Biochemist: Which surface of the target, a recombinase domain-containing protein from Hyphomicrobiales, does this nanobody cover?

Target: MTKKVVSYARAARKTGEGSVVEQIERGKAFAAARGWALVGCFTDAENNDALFKARPGIRSLCAYMDREPVDIVLCDAPSNVSDNGTHVARFLNELGGREIELWSAAMTERVTPHNLPHIDNGTDQAQATRVHFPENDYGIRPAGYGYKLSSANDAAGRRIVGYRVVHPEQAEVIRRIFRQYAAGRSARDIASTLNAEGIEGPDGRPWCEEAIAGNRARGTGILNNTLYVGMRQNADGEFDGYVPALRIVSDELWHRVRQQQANVRRRYSRSW

Starting nanobody: EVQLVESGGGLVQAGGSLRLSCVASGITKFSFETAWYRQPPGNERDWVATIIGQRTAYADSVKGRFTVSRDNAKNTLYLQMNSLEPEDTATYYCWDWKRNIWGQGTLVTVSS

Structure prediction before any mutation:
């Protein structure tokens, strides 16, 4: 059976790299030499700083693969898929879950986890006030309440996004929530007071009890977010680094809230 | 299904030392944040020490005398208590905060 192939090309920011047209033409020749049927071509613009999955070409490619048979995604070089090697590796894994291969005309072979070339997405480590969240992200996650997104340039001058810094105004709201809860106020009463003052909650929505108290097991809610004491967790809930630049609440205030959480069961026991 | 079991309590003279252990079963590891609390006879349960990720914190009354640590290979949380005082007499509990699970407690009695 003839292999059905879609190509992907993306304009590079560096001078001297092949244009989108050149990438497409090399892909056509590569597929023709192998008797493959090139059934679609997807492209993205040179200034592609958005989330990987939000890129128009990537979105169109993924929608096509969900509706039409595809055996191979063909790129010129893996770096044309993304300047971030973590994004390329994750995309390769997702294609594998669909039984779709990634091929590179420049490598003249199928891309695997073992032969994927290193893609240097350098990080400016001199920026101690911001913290990059690169692992396991398939793009830029929202900053989270209390923080705002920031960027830096790599050693090659390319913009890297996904850094976080403290949002000073939201950080003060967080400290207020912690202080009031530690003083015995309910999450419901705190939310009501913040709303009465016109202070917006996460994502611009009104505050509610669940936004403050959340779910401990899932790590949701203002009171449960360990990043506010600088303790970053990965998606599995494991320690992923101490990031003191992102601390918002003191250890003392953190533990006062924990003491209050430990006492909540005794209140219900005494409601007789 | 998940249990925390404290051990290592007992009677000790003032100035002495004890090491408490908290062994978790039914899970492969403690949650990100775990703590020791104590309940003196006739009193409320009070915070003693916390380990969160790789950082530790202590109540003022135990700073410099108590040390909390965790051995992930043994799935065990420790509390090393030195220079014990009669005021340290209490039942000591470990707490897995994320799961909201307490152990049964281990009694420490410090005689003068």
């Amino acid at each position: 059976m003839t292999k059905k192939v879609v190509s992907y090309a993306r304009a590079a920011r560096k001078t001297g790299e092949g244009s989108v047209v050149e990438q497409i033409e090399r892909g056509k020749a590569f597929a023709a030499a192998r008797g493959w049927a090139l059934v679609g071509c997807f492209t993205d613009a040179e200034n592609n700083d958005a989330l990987f999955k939000a890129r128009p070409g990537i979105r169109s490619l993924c929608a096509y693969m969900d509706r039409e048979p595809v055996d191979i995604v063909l790129c010129d070089a893996p770096s044309n898929v993304s300047d971030n090697g973590t994004h390329v590796a994750r995309f390769l894994n997702e294609l594998g879950g669909r039984e779709i291969e990634l091929w590179s005309a420049a490598m003249t072979e199928r891309v695997t986890p073992h032969n994927l070339p290193h893609i240097d997405n350098g990080t400016d480590q001199a920026q101690a006030t911001r913290v990059h969240f690169p692992e396991n992200d398939y793009g830029i996650r929202p900053a989270g309440y209390g923080y705002k997104l920031s960027s830096a340039n790599d050693a090659a001058g390319r913009r890297i996004v996904g850094y976080r810094v403290v949002h000073p105004e939201q950080a003060e709201v967080i400290r207020r929530i912690f202080r009031q809860y530690a003083a015995g106020r309910s999450a419901r009463d705190i939310a009501s007071t913040l709303n009465a003052e016109g202070i917006e909650g996460p994502d611009g929505r009104p505050w509610c009890e669940e936004a403050i108290a959340g779910n401990r097991a899932r790590g949701t809610g203002i009171l449960n977010n360990t990043l506010y004491v600088g303790m970053r967790q990965n998606a599995d809930g494991e320690f992923d680094g101490y990031v003191p630049a992102l601390r918002i609440v003191s250890d003392e205030l953190w533990h006062r809230v924990r003491q209050q959480q430990a006492n909540v069961r005794r209140r219900y026991s005494r409601s007789w | 299904e998940v249990q925390l079991v404290e051990s290592g309590g007992g009677l000790v003279q003032a100035g002495g030392s004890l090491r408490l252990s908290c062994v978790a079963s039914g899970i492969t590891k403690f949650s990100f944040e775990t703590a020791w609390y104590r309940q003196p006879p006739g009193n409320e349960r009070d915070w003693v020490a916390t380990i969160i990720g790789q950082r530790t914190a202590y109540a003022d009354s135990v700073k410099g005398r108590f040390t909390v640590s965790r051995d992930n290979a043994k799935n065990t949380l420790y509390l090393q208590m030195n220079s014990l005082e009669p005021e340290d007499t209490a039942t000591y509990y470990c707490w897995d905060w994320k799961r909201n699970i307490w152990g049964q407690g281990t009694l420490v009695t410090v005689s003068s």

Structural biologist: It covers helices and loops near the C-terminus, spanning roughly Arg216 to Asn263. Numbering is sequential along each chain, with no antibody scheme, so the residues we discuss above 200 are the target's and the rest the nanobody's. Every structure and binding effect here is computed, not measured.

Biochemist: In CDR1, Lys29 forms a salt bridge with the target's Glu238. What does K29Q do?

Structural biologist: Predicted affinity is lower. Gln29 makes no steady contact, and the binder's Glu33 also loses its salt bridge to Arg258. A neutral amide probably cannot replace the charge.

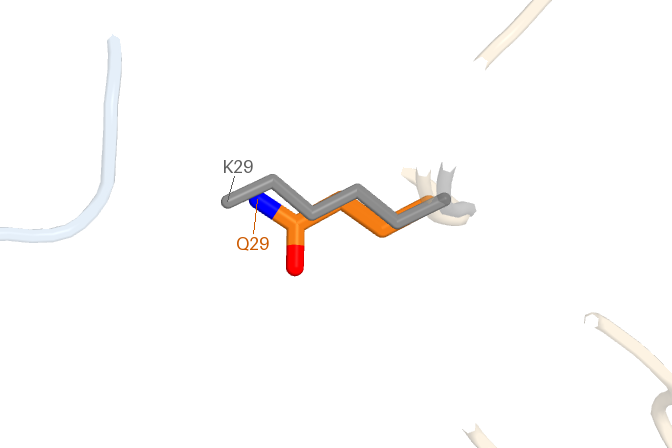
K29Q, with the old binder overlaid on the new pose, old side chain gray and new orange; target residues, blue in close-ups, are too distant to appear. Dashes in these pictures mark polar contacts in a single prediction; the description keeps to bonds found in a majority of the models.

Biochemist: And K29S, at that same salt bridge?

Structural biologist: It ranks worse. Short, uncharged serine finds no lasting partner, and both salt bridges disappear again, consistent with charge anchoring this loop.

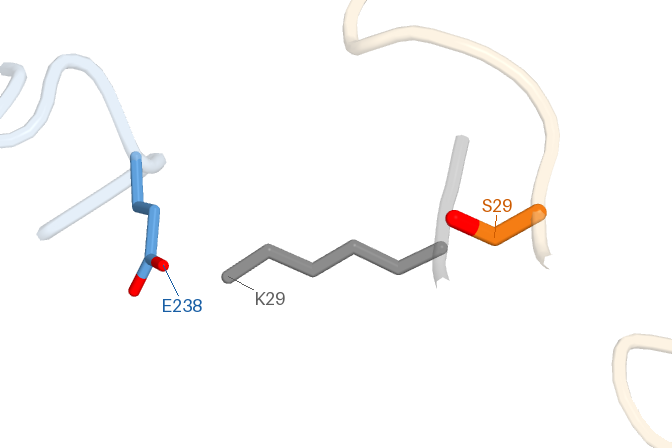
K29S with target Glu238.

Biochemist: Thr50 in CDR2 rests against His255. What about T50V?

Structural biologist: The ranking is essentially unchanged. Similarly shaped valine keeps that packing, so the hydroxyl seems dispensable. Elsewhere, Phe32 trades some loop contacts for Val229 and Trp254.

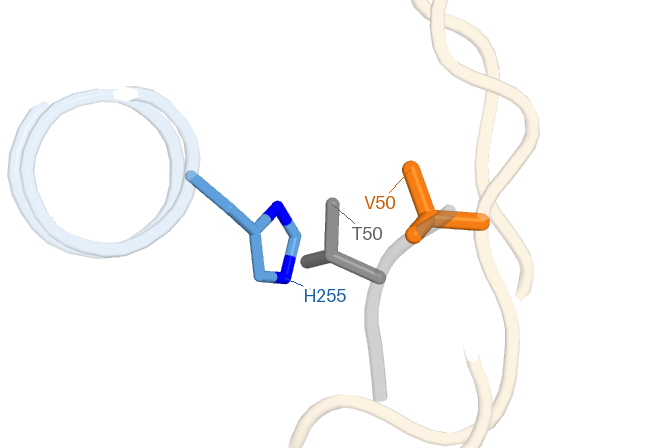
T50V with target His255.

Biochemist: Gly53 only grazes Met231 and Phe239. How does G53S fare?

Structural biologist: It is predicted to impair binding. Ser53 packs against Met231, but Phe32 leaves Glu238 and Phe239, and the Glu33 salt bridge breaks. Even a small side chain may disturb the fit.

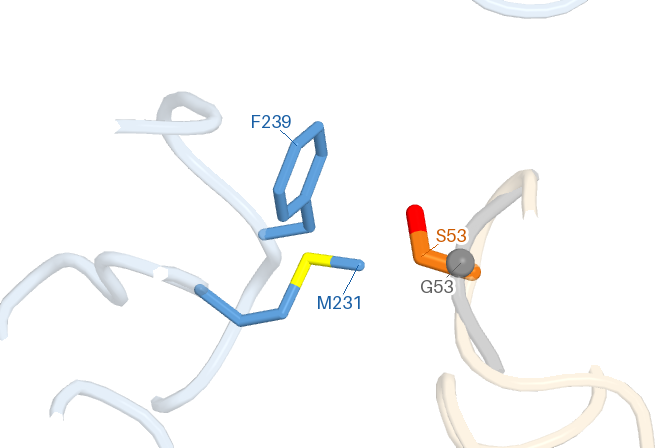
G53S with target Met231 and Phe239, old binder overlaid on the new pose.

Biochemist: Arg55 lies against Met231 and Tyr242 and pairs with Asp251, though near positive Arg247. What comes of R55P?

Structural biologist: It ranks below the baseline, our best design so far. Proline retains only Met231. Losing the salt bridge and aromatic contact likely outweighs any relief from repulsion, and proline may strain the loop.

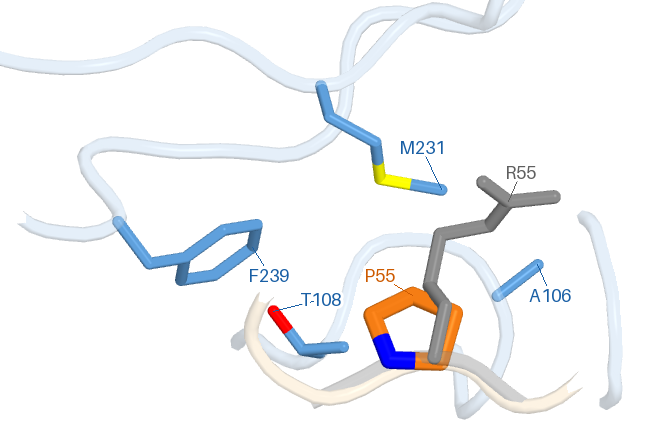
R55P with target Met231 and Phe239, old binder overlaid on the new pose.

Biochemist: Back at Gly53, with its glancing contacts, what does G53R give?

Structural biologist: Lower predicted affinity. Arg53 reaches Phe239, but Phe32 loses Glu238 and the Glu33 salt bridge goes, as with serine. This position may need glycine's smallness or flexibility.

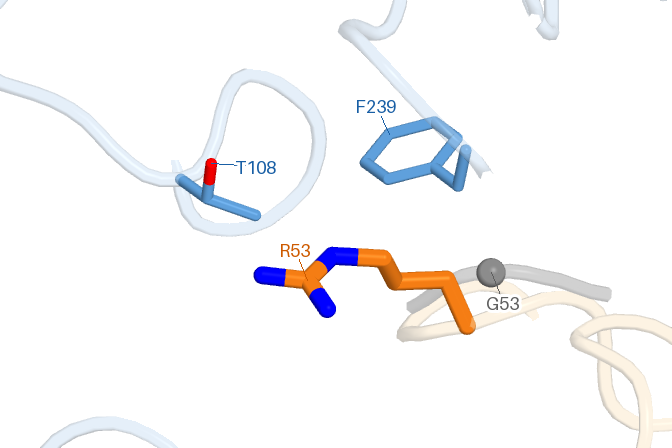
G53R with target Thr108 and Phe239, old binder overlaid on the new pose.

Biochemist: Trp97 in CDR3 sits against Arg216, Asn224 and Arg258, with a backbone hydrogen bond to Arg216 and another bond to Gln261. And W97Y?

Structural biologist: Predicted affinity is higher, so this becomes the baseline. Tyr97 keeps the packing and hydrogen-bonds to Asn224, Arg258 and Gln261, though the Arg216 bond goes. A ring tipped with a hydroxyl appears well suited to this polar pocket.

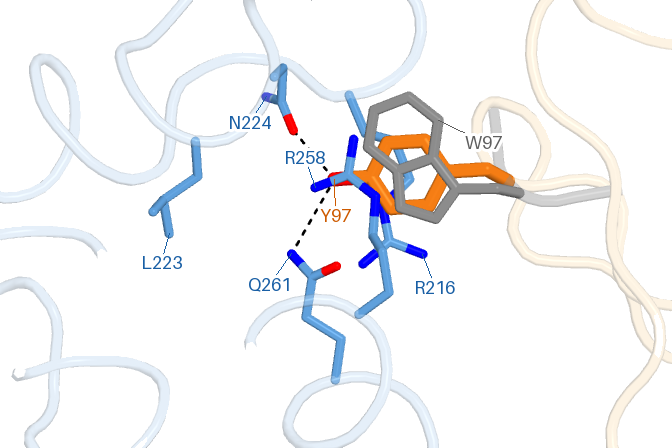
W97Y with target Arg216, Asn224, Arg258 and Gln261.

Biochemist: Ala57 in CDR2 touches His255. What happens with A57T?

Structural biologist: It is predicted to improve binding and joins W97Y in the baseline. Thr57 hydrogen-bonds to His255, which alanine's methyl cannot do, and that plausibly explains the gain. Lys98 also gains a bond to the Ala217 backbone, while Tyr97 loses its packing on Asn224.

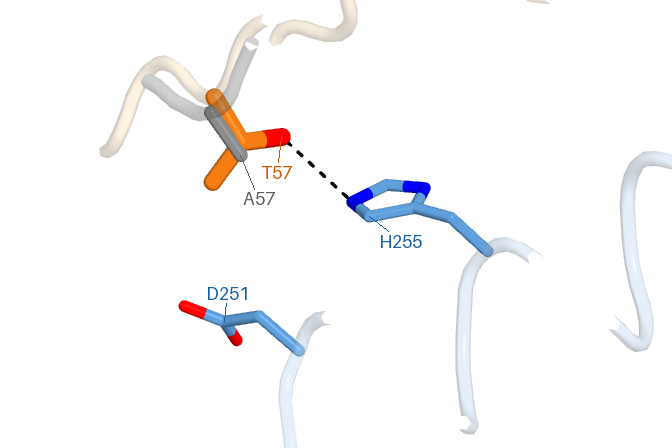
A57T with target Asp251 and His255.

Biochemist: Phe32 in CDR1 nestles among Thr226, Met231, Gln233, Glu238 and Phe239. How about F32H?

Structural biologist: That design ranks worse. His32 keeps only Phe239, and the Lys29 salt bridge is lost. The smaller, more polar ring probably fills this patch poorly.

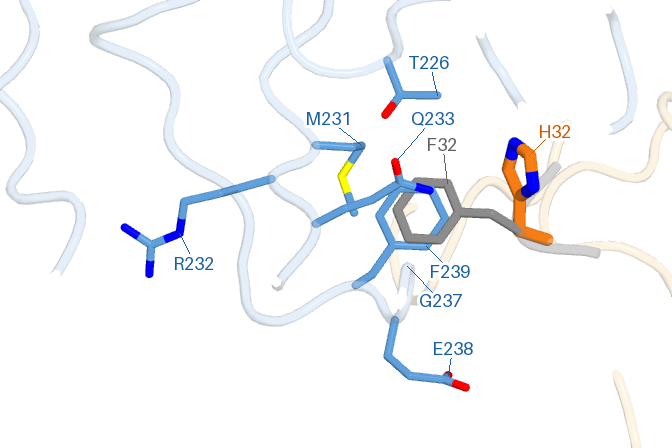
F32H with target Thr226, Met231, Gln233, Glu238 and Phe239.

Biochemist: Tyr97 now lies against Arg216 and bonds to Asn224, Arg258 and Gln261. What does Y97K do?

Structural biologist: Predicted affinity is far lower. No reliable pose emerges, so its contacts are unknown. Removing the ring and putting a positive charge between arginines could be the cause.

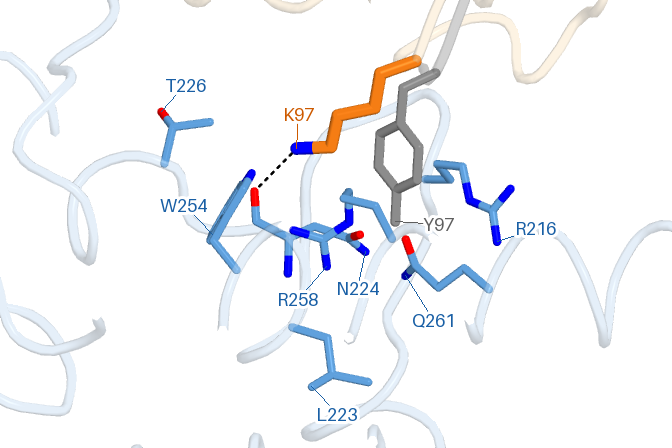
Y97K with target Arg216, Asn224, Arg258 and Gln261.

Biochemist: Returning to Thr50 against His255, what about T50Q?

Structural biologist: It ranks about level, so threonine stays. Gln50 adds a hydrogen bond to His255, while contacts elsewhere reshuffle and may offset it. The position seems tolerant.

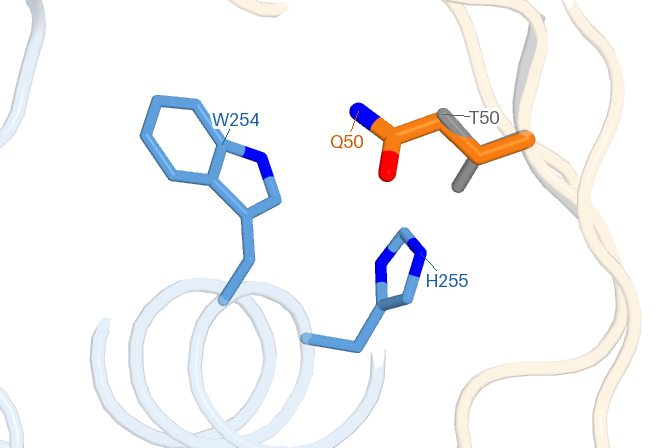
T50Q with target Trp254 and His255.

Biochemist: Trp95 in CDR3 covers Arg258, Gln261 and Ala262. And W95L?

Structural biologist: Predicted affinity hardly moves, and tryptophan stays. Yet Leu95 has no steady target contact. The lost packing doesn't explain that result; perhaps it contributes little.

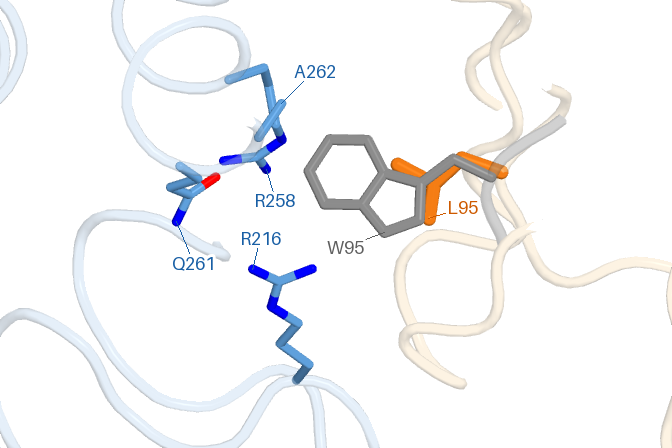
W95L with target Arg258, Gln261 and Ala262.

Biochemist: Ile52 in CDR2 fits against Thr226, Met231 and Trp254. What is the effect of I52H?

Structural biologist: It ranks far worse. His52 keeps Met231 and hydrogen-bonds to Trp254, but stops packing on that ring and Thr226. This largely hydrophobic spot likely prefers a nonpolar, branched side chain.

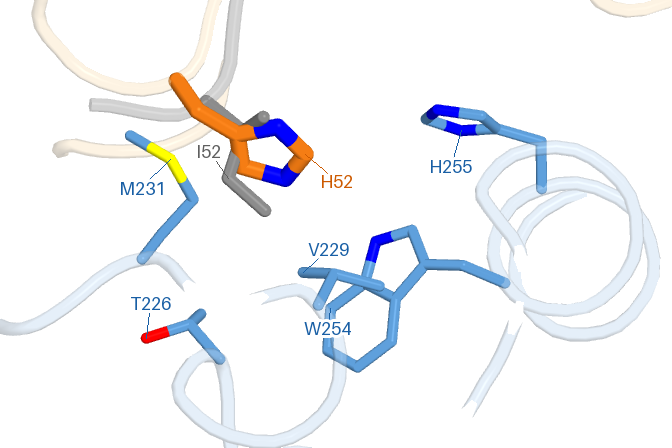
I52H with target Thr226, Met231 and Trp254.

Biochemist: What if Tyr97, with its packing and bonds around Arg258, undergoes Y97N?

Structural biologist: That is predicted to impair binding severely. Asn97 touches only Arg216, and framework contacts with Arg258 and Asn263 vanish. Asparagine is polar but presumably too short to span the pocket.

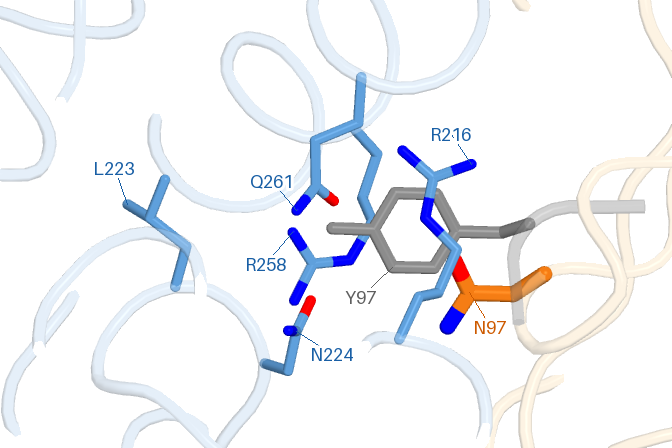
Y97N with target Arg216, Asn224, Arg258 and Gln261.

Biochemist: Lys29 still pairs with Glu238. How does K29R compare?

Structural biologist: It ranks much the same, and lysine is kept. Arg29 preserves the salt bridge. Alongside glutamine and serine, this suggests that positive charge is what counts.

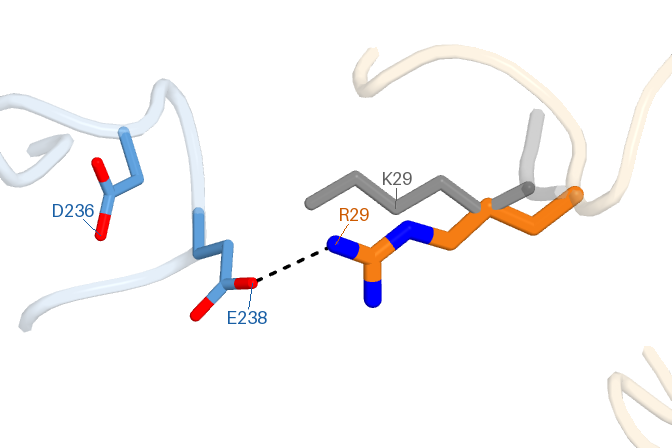
K29R with target Asp236 and Glu238.

Biochemist: Glu33 in CDR1 hydrogen-bonds to Trp254, forms a salt bridge with Arg258 and packs against both. What about E33D?

Structural biologist: Predicted affinity is much lower. Asp33 bonds to Trp254 and His255 but misses Arg258, the binder shifts, and Lys29 loses Glu238. The charge is identical, so the shorter reach is the likely problem.

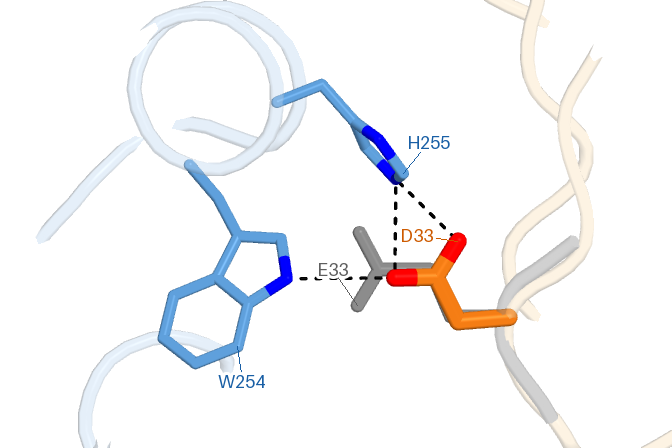
E33D with target Trp254 and His255, old binder overlaid on the new pose.

Biochemist: And Y97H, where tyrosine bonds to Asn224, Arg258 and Gln261?

Structural biologist: It ranks worse. His97 still packs in the pocket and bonds to Asn224 and Gln261, but not Arg258. Keeping a ring may explain why it suffers less than lysine or asparagine.

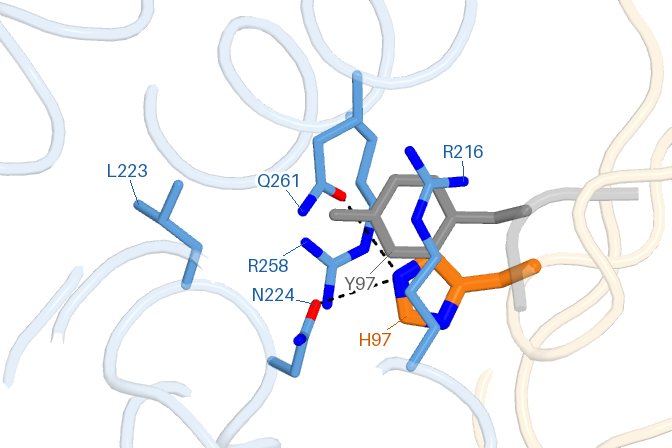
Y97H with target Arg216, Asn224, Arg258 and Gln261.

Biochemist: Which design comes out best overall?

Structural biologist: The one carrying W97Y and A57T. It ranks far better than the start, with a confidently modelled interface.

Final nanobody: EVQLVESGGGLVQAGGSLRLSCVASGITKFSFETAWYRQPPGNERDWVATIIGQRTTYADSVKGRFTVSRDNAKNTLYLQMNSLEPEDTATYYCWDYKRNIWGQGTLVTVSS

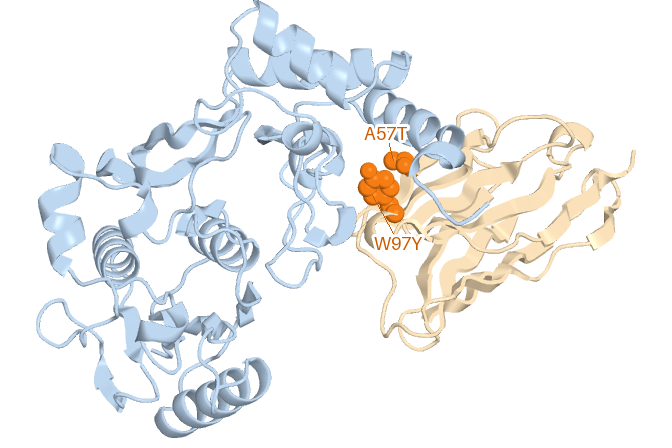
The final complex, target pale blue and binder pale orange, with side chains that differ from the start as orange spheres.

Biochemist: So what does this target want from a binder?

Structural biologist: The predictions favor tyrosine at 97, bonding to Asn224, Arg258 and Gln261, and threonine at 57, bonding to His255. They favor hydrophobic Phe32 and Ile52 around Thr226 and Met231, and well-placed charges: lysine or arginine at 29 for Glu238, full-length glutamate at 33 for Arg258, and arginine at 55 for Asp251.

Positions 50 and 95 tolerate the mutations tried. The predictions argue against neutralizing 29, shortening 33, histidine at 32 or 52, replacing Gly53, proline at 55, and above all losing the ring at 97.